The target is ribosomal protein L7Ae/L30e/S12e/Gadd45 from Peptococcaceae.

Target sequence: MLQPMYQLLGLACRAGKLVSGDLAVKDAVAGGKGKLLLIAGDCSERTSNNFKQLALKYKIPLLECSTKADLGGSIGKTPRSVAVVIGDDFAQGVLKAAENGGVSVVKL

Starting nanobody, numbered sequentially along the chain: QVQLVESGGGVVQPGRSLRLSCAASGSLSSMDIIGWYRQAPGKQRELVASIINEFDITNYADSVKGRFTISRDNSKNTMYLQMNSLKPEDTAVYYCYAKKIGDDLYEPGNQKLYWGQGTQVTVSS

This is the structural model for those sequences.
């Protein structure tokens, strides 16, 4: 189940260790702060491909969430296509929670 | 304010084991994340292992998986890092840490982070 993953995203957001939205995510990644990218499974193919390429360029693991509503809701916001975790311990926790729920990290 | 005190570091030969302890002045079970970082000379501090208390999720750096085990004993308010099959590249200062995340709405700096003073682990023949 993915409930712990989404709850951890919320915790990271409260700690100031998660940003969302295309521009904010690109800025954080380009600034060297991104530890884990998340994309919604129902985002456009263009958005998905753009952030997969960003993850490859900066060698950042990427997870595909179920929906924009689930991603946005986990962090107390309207639907979001993309987010990035910027704390090491939060990122590793989210990855482990995703693995426990049977979701694999997208290979770079 | 929570104080964290590490112990158990030392000089050991490769292949040997050490157990680090981190005693806390405050409740470790009330923290959101607890764990260990290490910093080798000339390198950036890196996460070694952590526990996310709410979900009992443990995480390990790839370089230590299968060799290191993080645990806690709530009755002693202490967390541990069991380090087996030690290698020279494990040489570093090891720091325990704890994080408490506030319940306030999403505000910058909404976490309190506590660090120990560090304990040296040296692995050499």
């Amino acid at each position: 189940m993915l409930q712990p993953m989404y709850q951890l995203l919320g915790l990271a957001c409260r700690a100031g260790k998660l940003v969302s939205g295309d521009l904010a995510v690109k800025d954080a990644v380009a600034g060297g702060k991104g530890k884990l990218l998340l994309i919604a499974g129902d985002c456009s193919e263009r958005t998905s491909n753009n952030f997969k390429q960003l993850a490859l360029k900066y060698k950042i693991p990427l997870l595909e969430c179920s929906t924009k509503a689930d991603l946005g809701g986990s962090i107390g916001k309207t639907p979001r296509s993309v987010a990035v975790v910027i704390g090491d311990d939060f990122a590793q926790g989210v990855l482990k929670a995703a693995e426990n729920g049977g979701v694999s990290v997208v290979k770079l | 304010q929570v104080q964290l005190v590490e112990s158990g570091g030392g000089v050991v030969q490769p292949g040997r084991s050490l157990r680090l302890s981190c005693a806390a002045s405050g409740s470790l079970s009330s923290m959101d994340i607890i764990g260990w970082y290490r910093q080798a000379p000339g390198k950036q501090r890196e996460l070694v292992a952590s526990i996310i208390n709410e979900f009992d999720i443990t995480n390990y750096a790839d370089s230590v998986k299968g060799r290191f085990t993080i645990s806690r004993d709530n009755s002693k308010n202490t967390m541990y890092l069991q380090m087996n099959s030690l290698k020279p590249e494990d040489t570093a200062v090891y720091y325990c840490y704890a994080k408490k995340i506030g319940d306030d709405l999403y505000e910058p700096g909404n976490q309190k982070l506590y660090w120990g003073q560090g304990t040296q682990v040296t692995v050499s023949s």

Every structure and binding outcome described here is a computational prediction, not a measurement.

## Design 1: positions 55 and 99

Changing the binder's F to M at position 55 and K to E at position 99 is predicted to hurt binding severely. In the starting design, F55 of CDR2 rests against target P4, Q7 and L8, while K99 of CDR3 forms a salt bridge with target D89. The variant cannot be placed reliably on the target. Losing the aromatic ring and setting an acid beside D89 are both plausible causes.

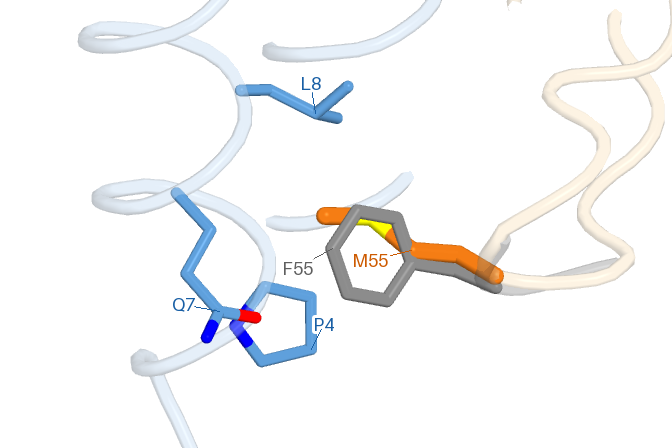
F to M at position 55, overlaid on the earlier pose, with the old side chain gray, the new one orange, and target P4, Q7 and L8 blue. These views use one predicted model apiece and draw its polar contacts as dashes; the text follows the consensus of the predictions, so the two can differ.

## Design 2: position 106

It would seem that Y to F at position 106 leaves predicted affinity about where it was. Neither ring at this CDR3 position keeps contact with the target, so removing the hydroxyl probably matters little. The starting design remains the running best.

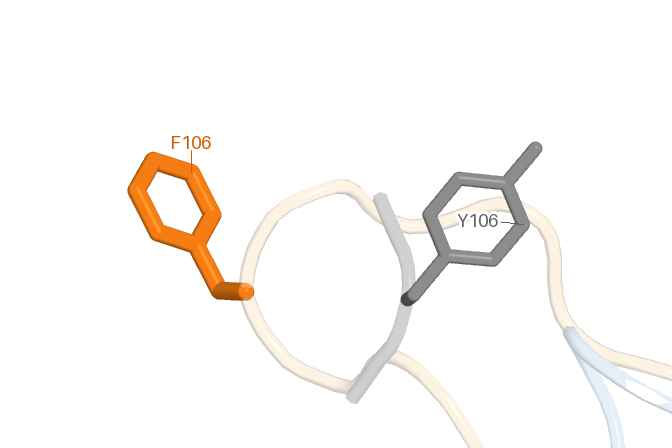
Y to F at position 106, with the old binder overlaid on the new pose and no target residue near enough to draw.

## Design 3: position 103

What D to W at position 103 does to modelled binding is weaken it. D103 in CDR3 forms a salt bridge with target R14. Tryptophan lies against the same arginine, but that packing apparently does not repay the loss of a complementary charge.

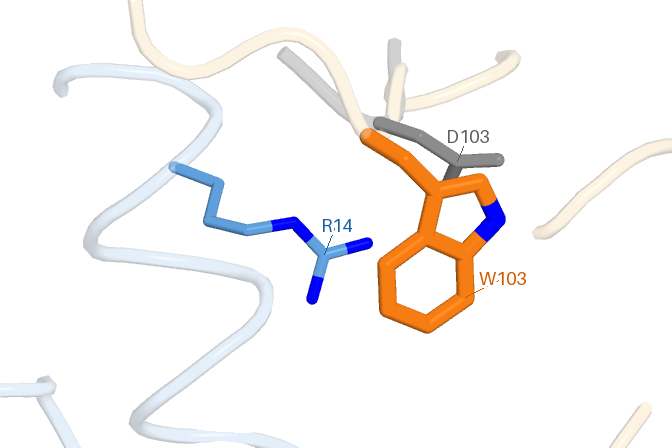
D to W at position 103, beside target R14.

## Design 4: positions 32 and 52

Together, D to Y at position 32 and I to L at position 52 greatly weaken predicted binding. D32 in CDR1 originally meets target L11, and I52 in CDR2 fits against target L8 and G93. No dependable pose emerges afterward. A bulky ring or altered branching could spoil the fit against these helices, but the pair does not tell us which.

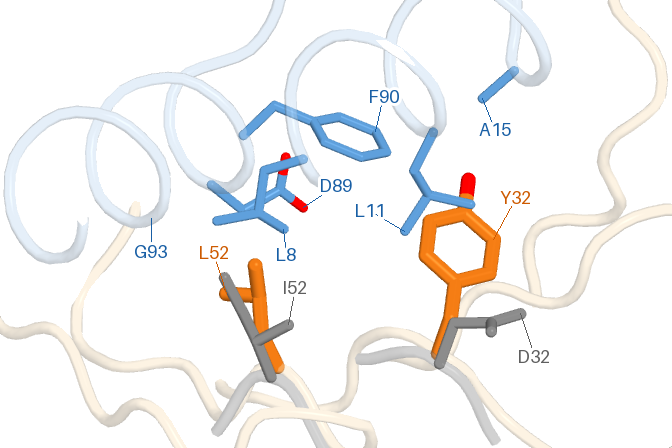
D to Y at position 32 and I to L at position 52, among target residues including L8, L11 and G93.

## Design 5: position 97

In the model, Y to E at position 97 renders the binder less sticky toward the target. Y97 in CDR3 hydrogen bonds to target D89, whereas glutamate finds no lasting partner, and binder I52 also loses its contact with target G93. A carboxylate cannot donate the tyrosine's hydrogen bond and may be repelled by D89.

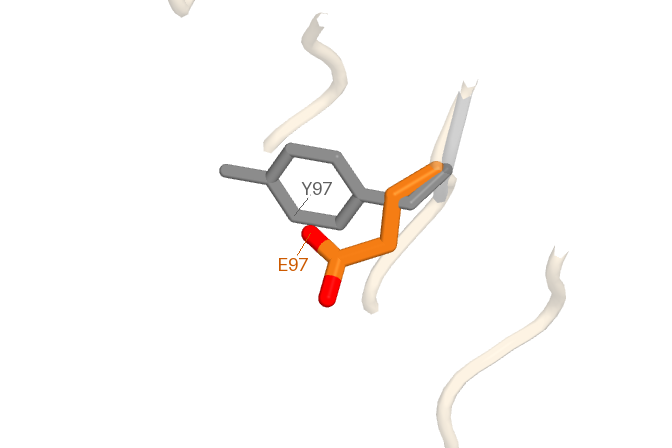
Y to E at position 97, with the old binder overlaid on the new pose and no target residue near enough to draw.

## Design 6: positions 106 and 111

When introduced together, Y to E at position 106 and Q to G at position 111 sharply impair predicted binding. Of these CDR3 residues, only Q111 has a steady contact, with target A15, and the variant's placement is uncertain. Glycine removes that side chain and may loosen the loop, although the new charge at 106 could also contribute.

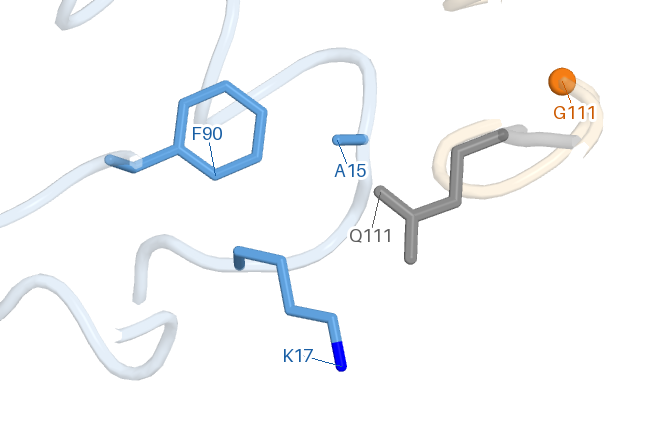
Q to G at position 111, near target A15, K17 and F90.

## Design 7: position 59

The change from N to Y at position 59 is expected to hurt binding. N59 in CDR2 sits against target Q92, and with tyrosine the complex has no well-defined arrangement. A rigid aromatic ring may fit poorly where a small amide meets a polar stretch of helix.

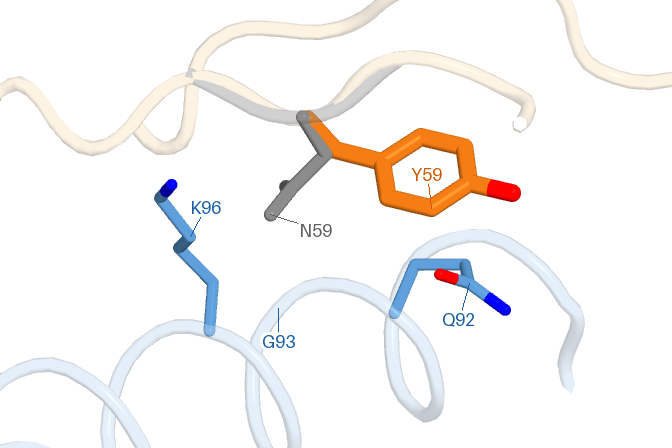
N to Y at position 59, overlaid on the earlier pose near target Q92, G93 and K96.

## Design 8: positions 59 and 97

It would seem that N to M at position 59 with Y to R at position 97 leaves computed affinity far lower. These substitutions replace the amide beside target Q92 and the hydroxyl bonded to target D89. Arginine might look a natural partner for aspartate, but no trustworthy pose supports that pairing, and neither substitution can be blamed alone.

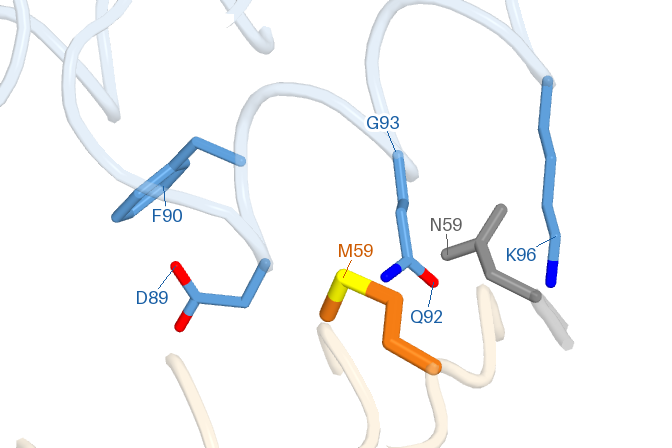
N to M at position 59, near target residues including D89, Q92 and K96.

## Design 9: position 59

What N to R at position 59 does to predicted binding is weaken it greatly. The original asparagine contacts target Q92, while the arginine variant has no settled position on the target. Its long, positive side chain may crowd the site or be repelled by nearby target K96.

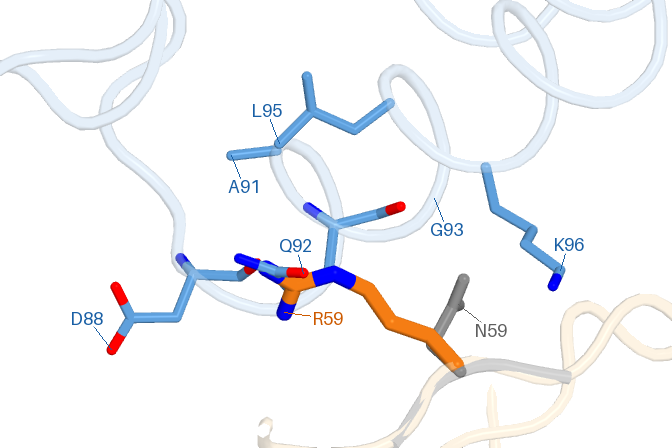
N to R at position 59, overlaid on the earlier pose near target residues including D88, Q92 and K96.

## Design 10: position 57

The substitution I to K at position 57 strongly weakens modelled binding. I57 in CDR2 lies against target K96 and A97, and with lysine the docking becomes uncertain. Isoleucine can pack against a lysine's hydrocarbon stem and an alanine's methyl group, so the substitution probably trades nonpolar contact for charge repulsion. The running best is still the starting design.

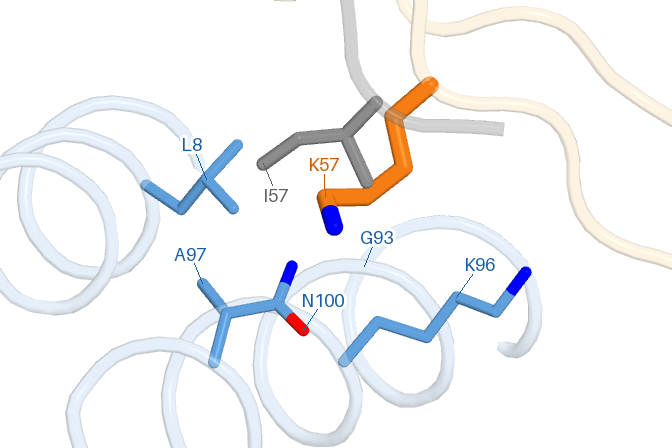
I to K at position 57, near target residues including K96 and A97.

## Design 11: position 111

In the prediction, Q to E at position 111 renders the binder stickier toward the target. Glutamine rests on target A15, whereas glutamate only grazes target A15, K17 and F90. Packing therefore does not explain the gain, though attraction to the positive K17 might. This design becomes the running best.

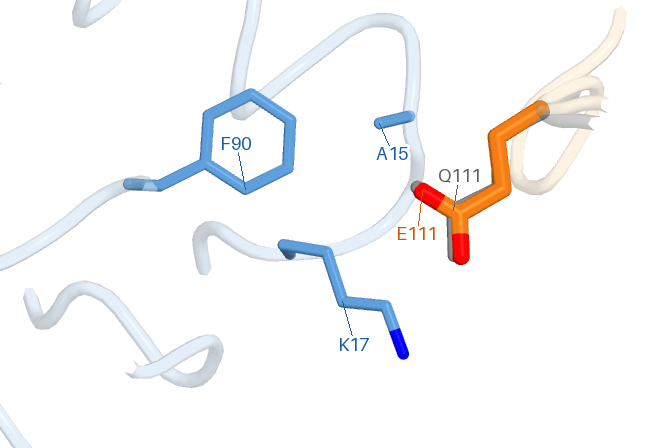
Q to E at position 111, near target A15, K17 and F90.

## Design 12: position 101

When introduced into the running best, I to V at position 101 improves predicted binding. The smaller CDR3 side chain keeps its contacts with target L11, R14 and A15 but gives up F90. Binder K99 now reaches target F90, and binder G109 forms a hydrogen bond with target R14, backbone to backbone, while binder I52 loses target L8. Removing a methyl group may let the loop settle more comfortably. V101 is carried forward with E111.

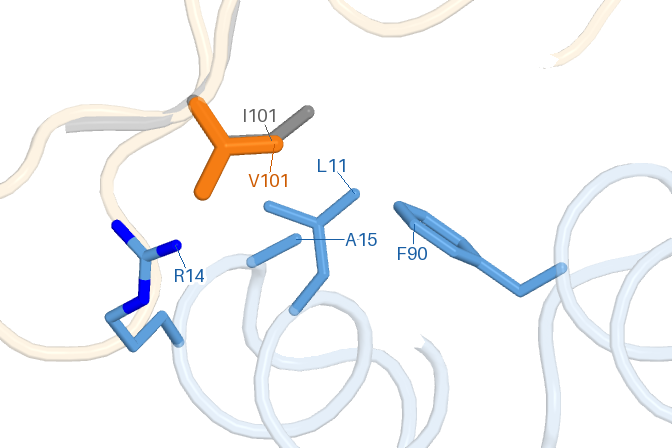
I to V at position 101, among target L11, R14, A15 and F90.

## Design 13: positions 59 and 101

Changing N to S at position 59 and V to E at position 101 is predicted to hurt binding badly. In the running best, N59 meets target Q92 and V101 meets target L11, R14 and A15; the variant yields no reliable complex. Despite R14, the site at 101 is largely nonpolar and may resist a charge, though shortening residue 59 could also matter.

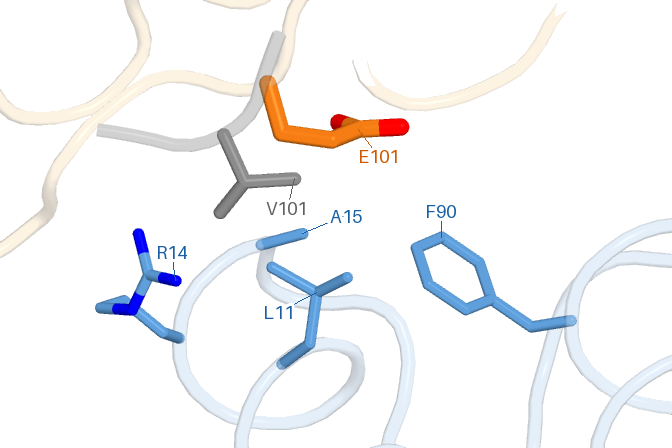
V to E at position 101, near target L11, R14, A15 and F90.

## Design 14: positions 108 and 109

It would seem that P to D at position 108 with G to T at position 109 leaves predicted affinity lower. P108 brushes target R14, but aspartate makes no consistent contact. Threonine loses the backbone hydrogen bond that G109 makes to R14 and only skims target A15. Proline and glycine have unusual backbone preferences, so replacing both may reshape this part of CDR3.

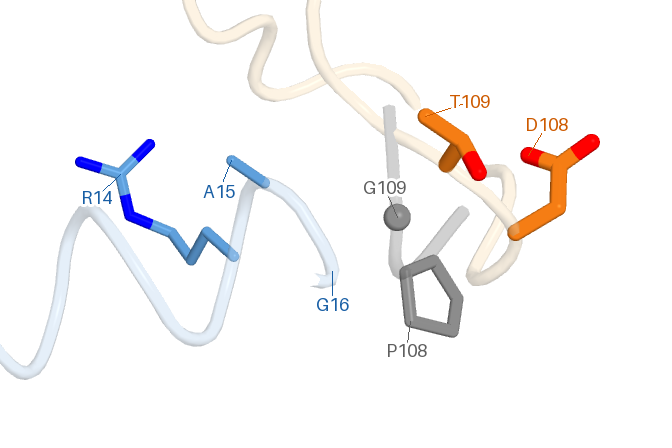
P to D at position 108 and G to T at position 109, near target R14, A15 and G16.

## Design 15: positions 50 and 59

What S to I at position 50 and N to Q at position 59 do to modelled binding is strengthen it. In CDR2, S50 scarcely reaches target D89, while isoleucine packs against both D89 and Q92. Q59 keeps the contact with target Q92 and extends to K96. Elsewhere, binder E111 gains a salt bridge with target K17, and binder G109 loses its bond to target R14.

The larger side chains plausibly fill space along the helix while preserving an amide at 59, but their contributions cannot be separated. Both join the running best.

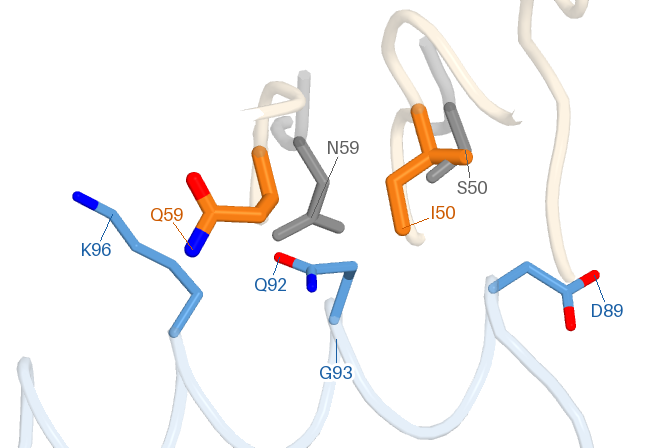
S to I at position 50 and N to Q at position 59, beside target D89, Q92, G93 and K96.

## Design 16: position 57

The substitution I to L at position 57 leaves predicted binding essentially as it is. Leucine touches target K96 and A97 just as isoleucine does, suggesting that either aliphatic shape serves here. The running best keeps I57.

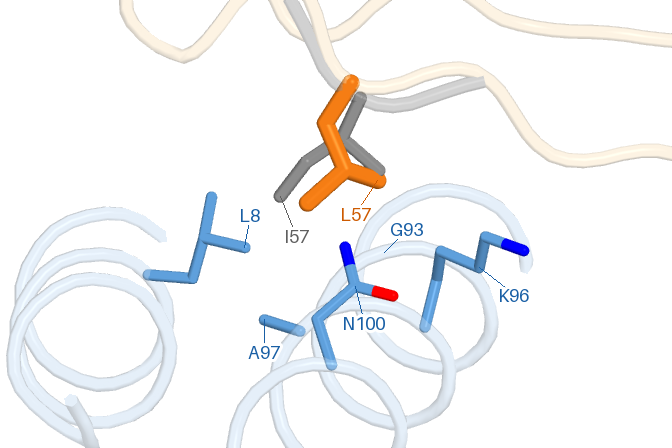
I to L at position 57, near target residues including K96 and A97.

## Design 17: positions 32 and 97

In the model, D to S at position 32 with Y to K at position 97 renders the binder far less sticky. Serine retains only a glancing contact with target L11, and lysine replaces the hydrogen bond to target D89 with a salt bridge. A new salt bridge thus need not mean a better design. The cost may lie in losing D32, losing the ring, or adding a positive charge near binder K99.

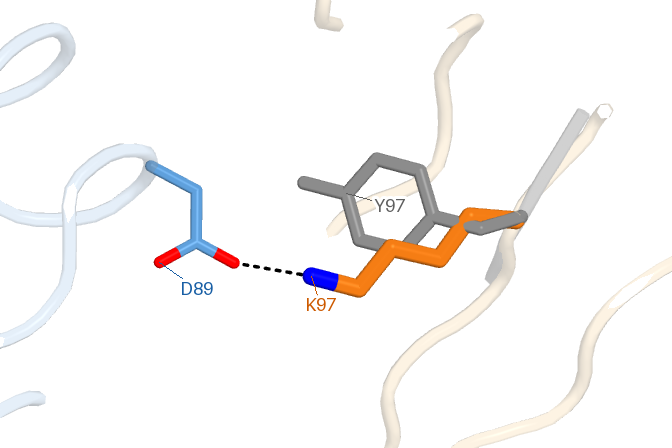
Y to K at position 97, beside target D89.

## Design 18: position 32

When introduced alone, D to E at position 32 greatly impairs computed binding. Both acids lie against target L11, so the contacts do not explain the drop. Because the charge is unchanged, the position may be sensitive to side-chain length.

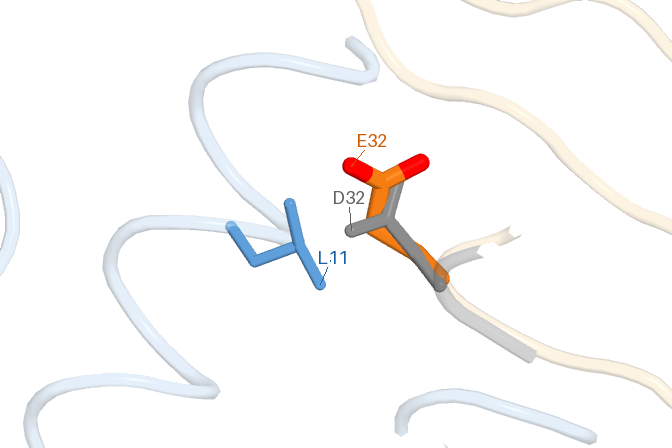
D to E at position 32, beside target L11.

## Design 19: positions 57 and 111

Changing I to F at position 57 and E to D at position 111 is expected to hurt binding severely. Beforehand, I57 contacts target K96 and A97, while E111 rests on target A15 and pairs with K17. The variant has no convincing pose. Phenylalanine may be too bulky, aspartate too short to reach K17, or both.

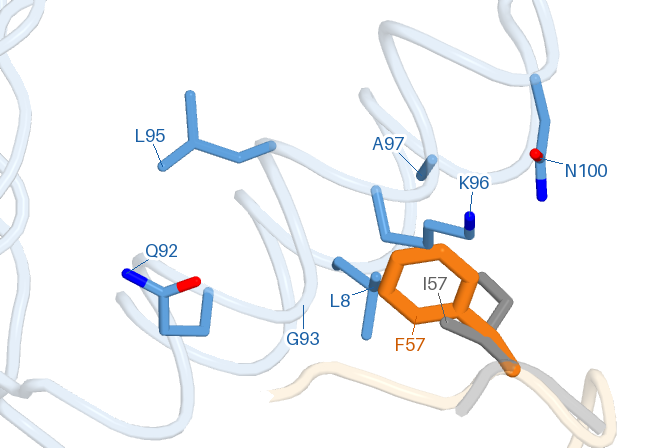
I to F at position 57, overlaid on the earlier pose near target residues including L8, K96 and A97.

## What the target wants from a binder

The overall best is design 15, which carries S to I at position 50, N to Q at position 59, I to V at position 101 and Q to E at position 111. It is predicted to bind far better than the starting design, and its interface is modelled with confidence.

Final sequence: QVQLVESGGGVVQPGRSLRLSCAASGSLSSMDIIGWYRQAPGKQRELVAIIINEFDITQYADSVKGRFTISRDNSKNTMYLQMNSLKPEDTAVYYCYAKKVGDDLYEPGNEKLYWGQGTQVTVSS

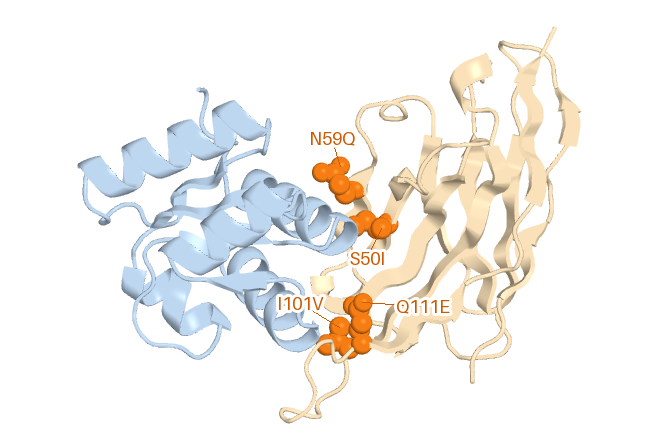
The final complex, with the target pale blue, the binder pale orange, and side chains that differ from the start as orange spheres.

The predictions favor a binder that covers two helical stretches of the target. Along the stretch from D88 to A97, target D89 takes a hydrogen bond from binder Y97 and a salt bridge from K99, while target D88 hydrogen bonds to framework Y37. Binder I33, L47, I50 and I52 supply aliphatic packing. Position 57 accepts isoleucine or leucine, and position 59 fares best with an amide, particularly glutamine in combination with I50.

Along the stretch from P4 to A15, binder F55 covers target P4, Q7 and L8. The models favor aspartate at 32 against target L11 and a compact, nonpolar valine at 101. They also favor acids in CDR3: glutamate at 111 to pair with target K17 in the adjoining loop, and aspartate over tryptophan at 103, although its initial salt bridge is not among the final contacts.

The predictions argue against lysine at 57, tyrosine or arginine at 59, and glutamate at 32 or 97. Replacing P108 and G109 together is also unfavorable, while the case for keeping F55, I52 and K99 rests on their contacts and on paired substitutions. Even conservative substitutions need individual testing, since one carbon fewer at 101 improves predicted binding and one more at 32 greatly weakens it.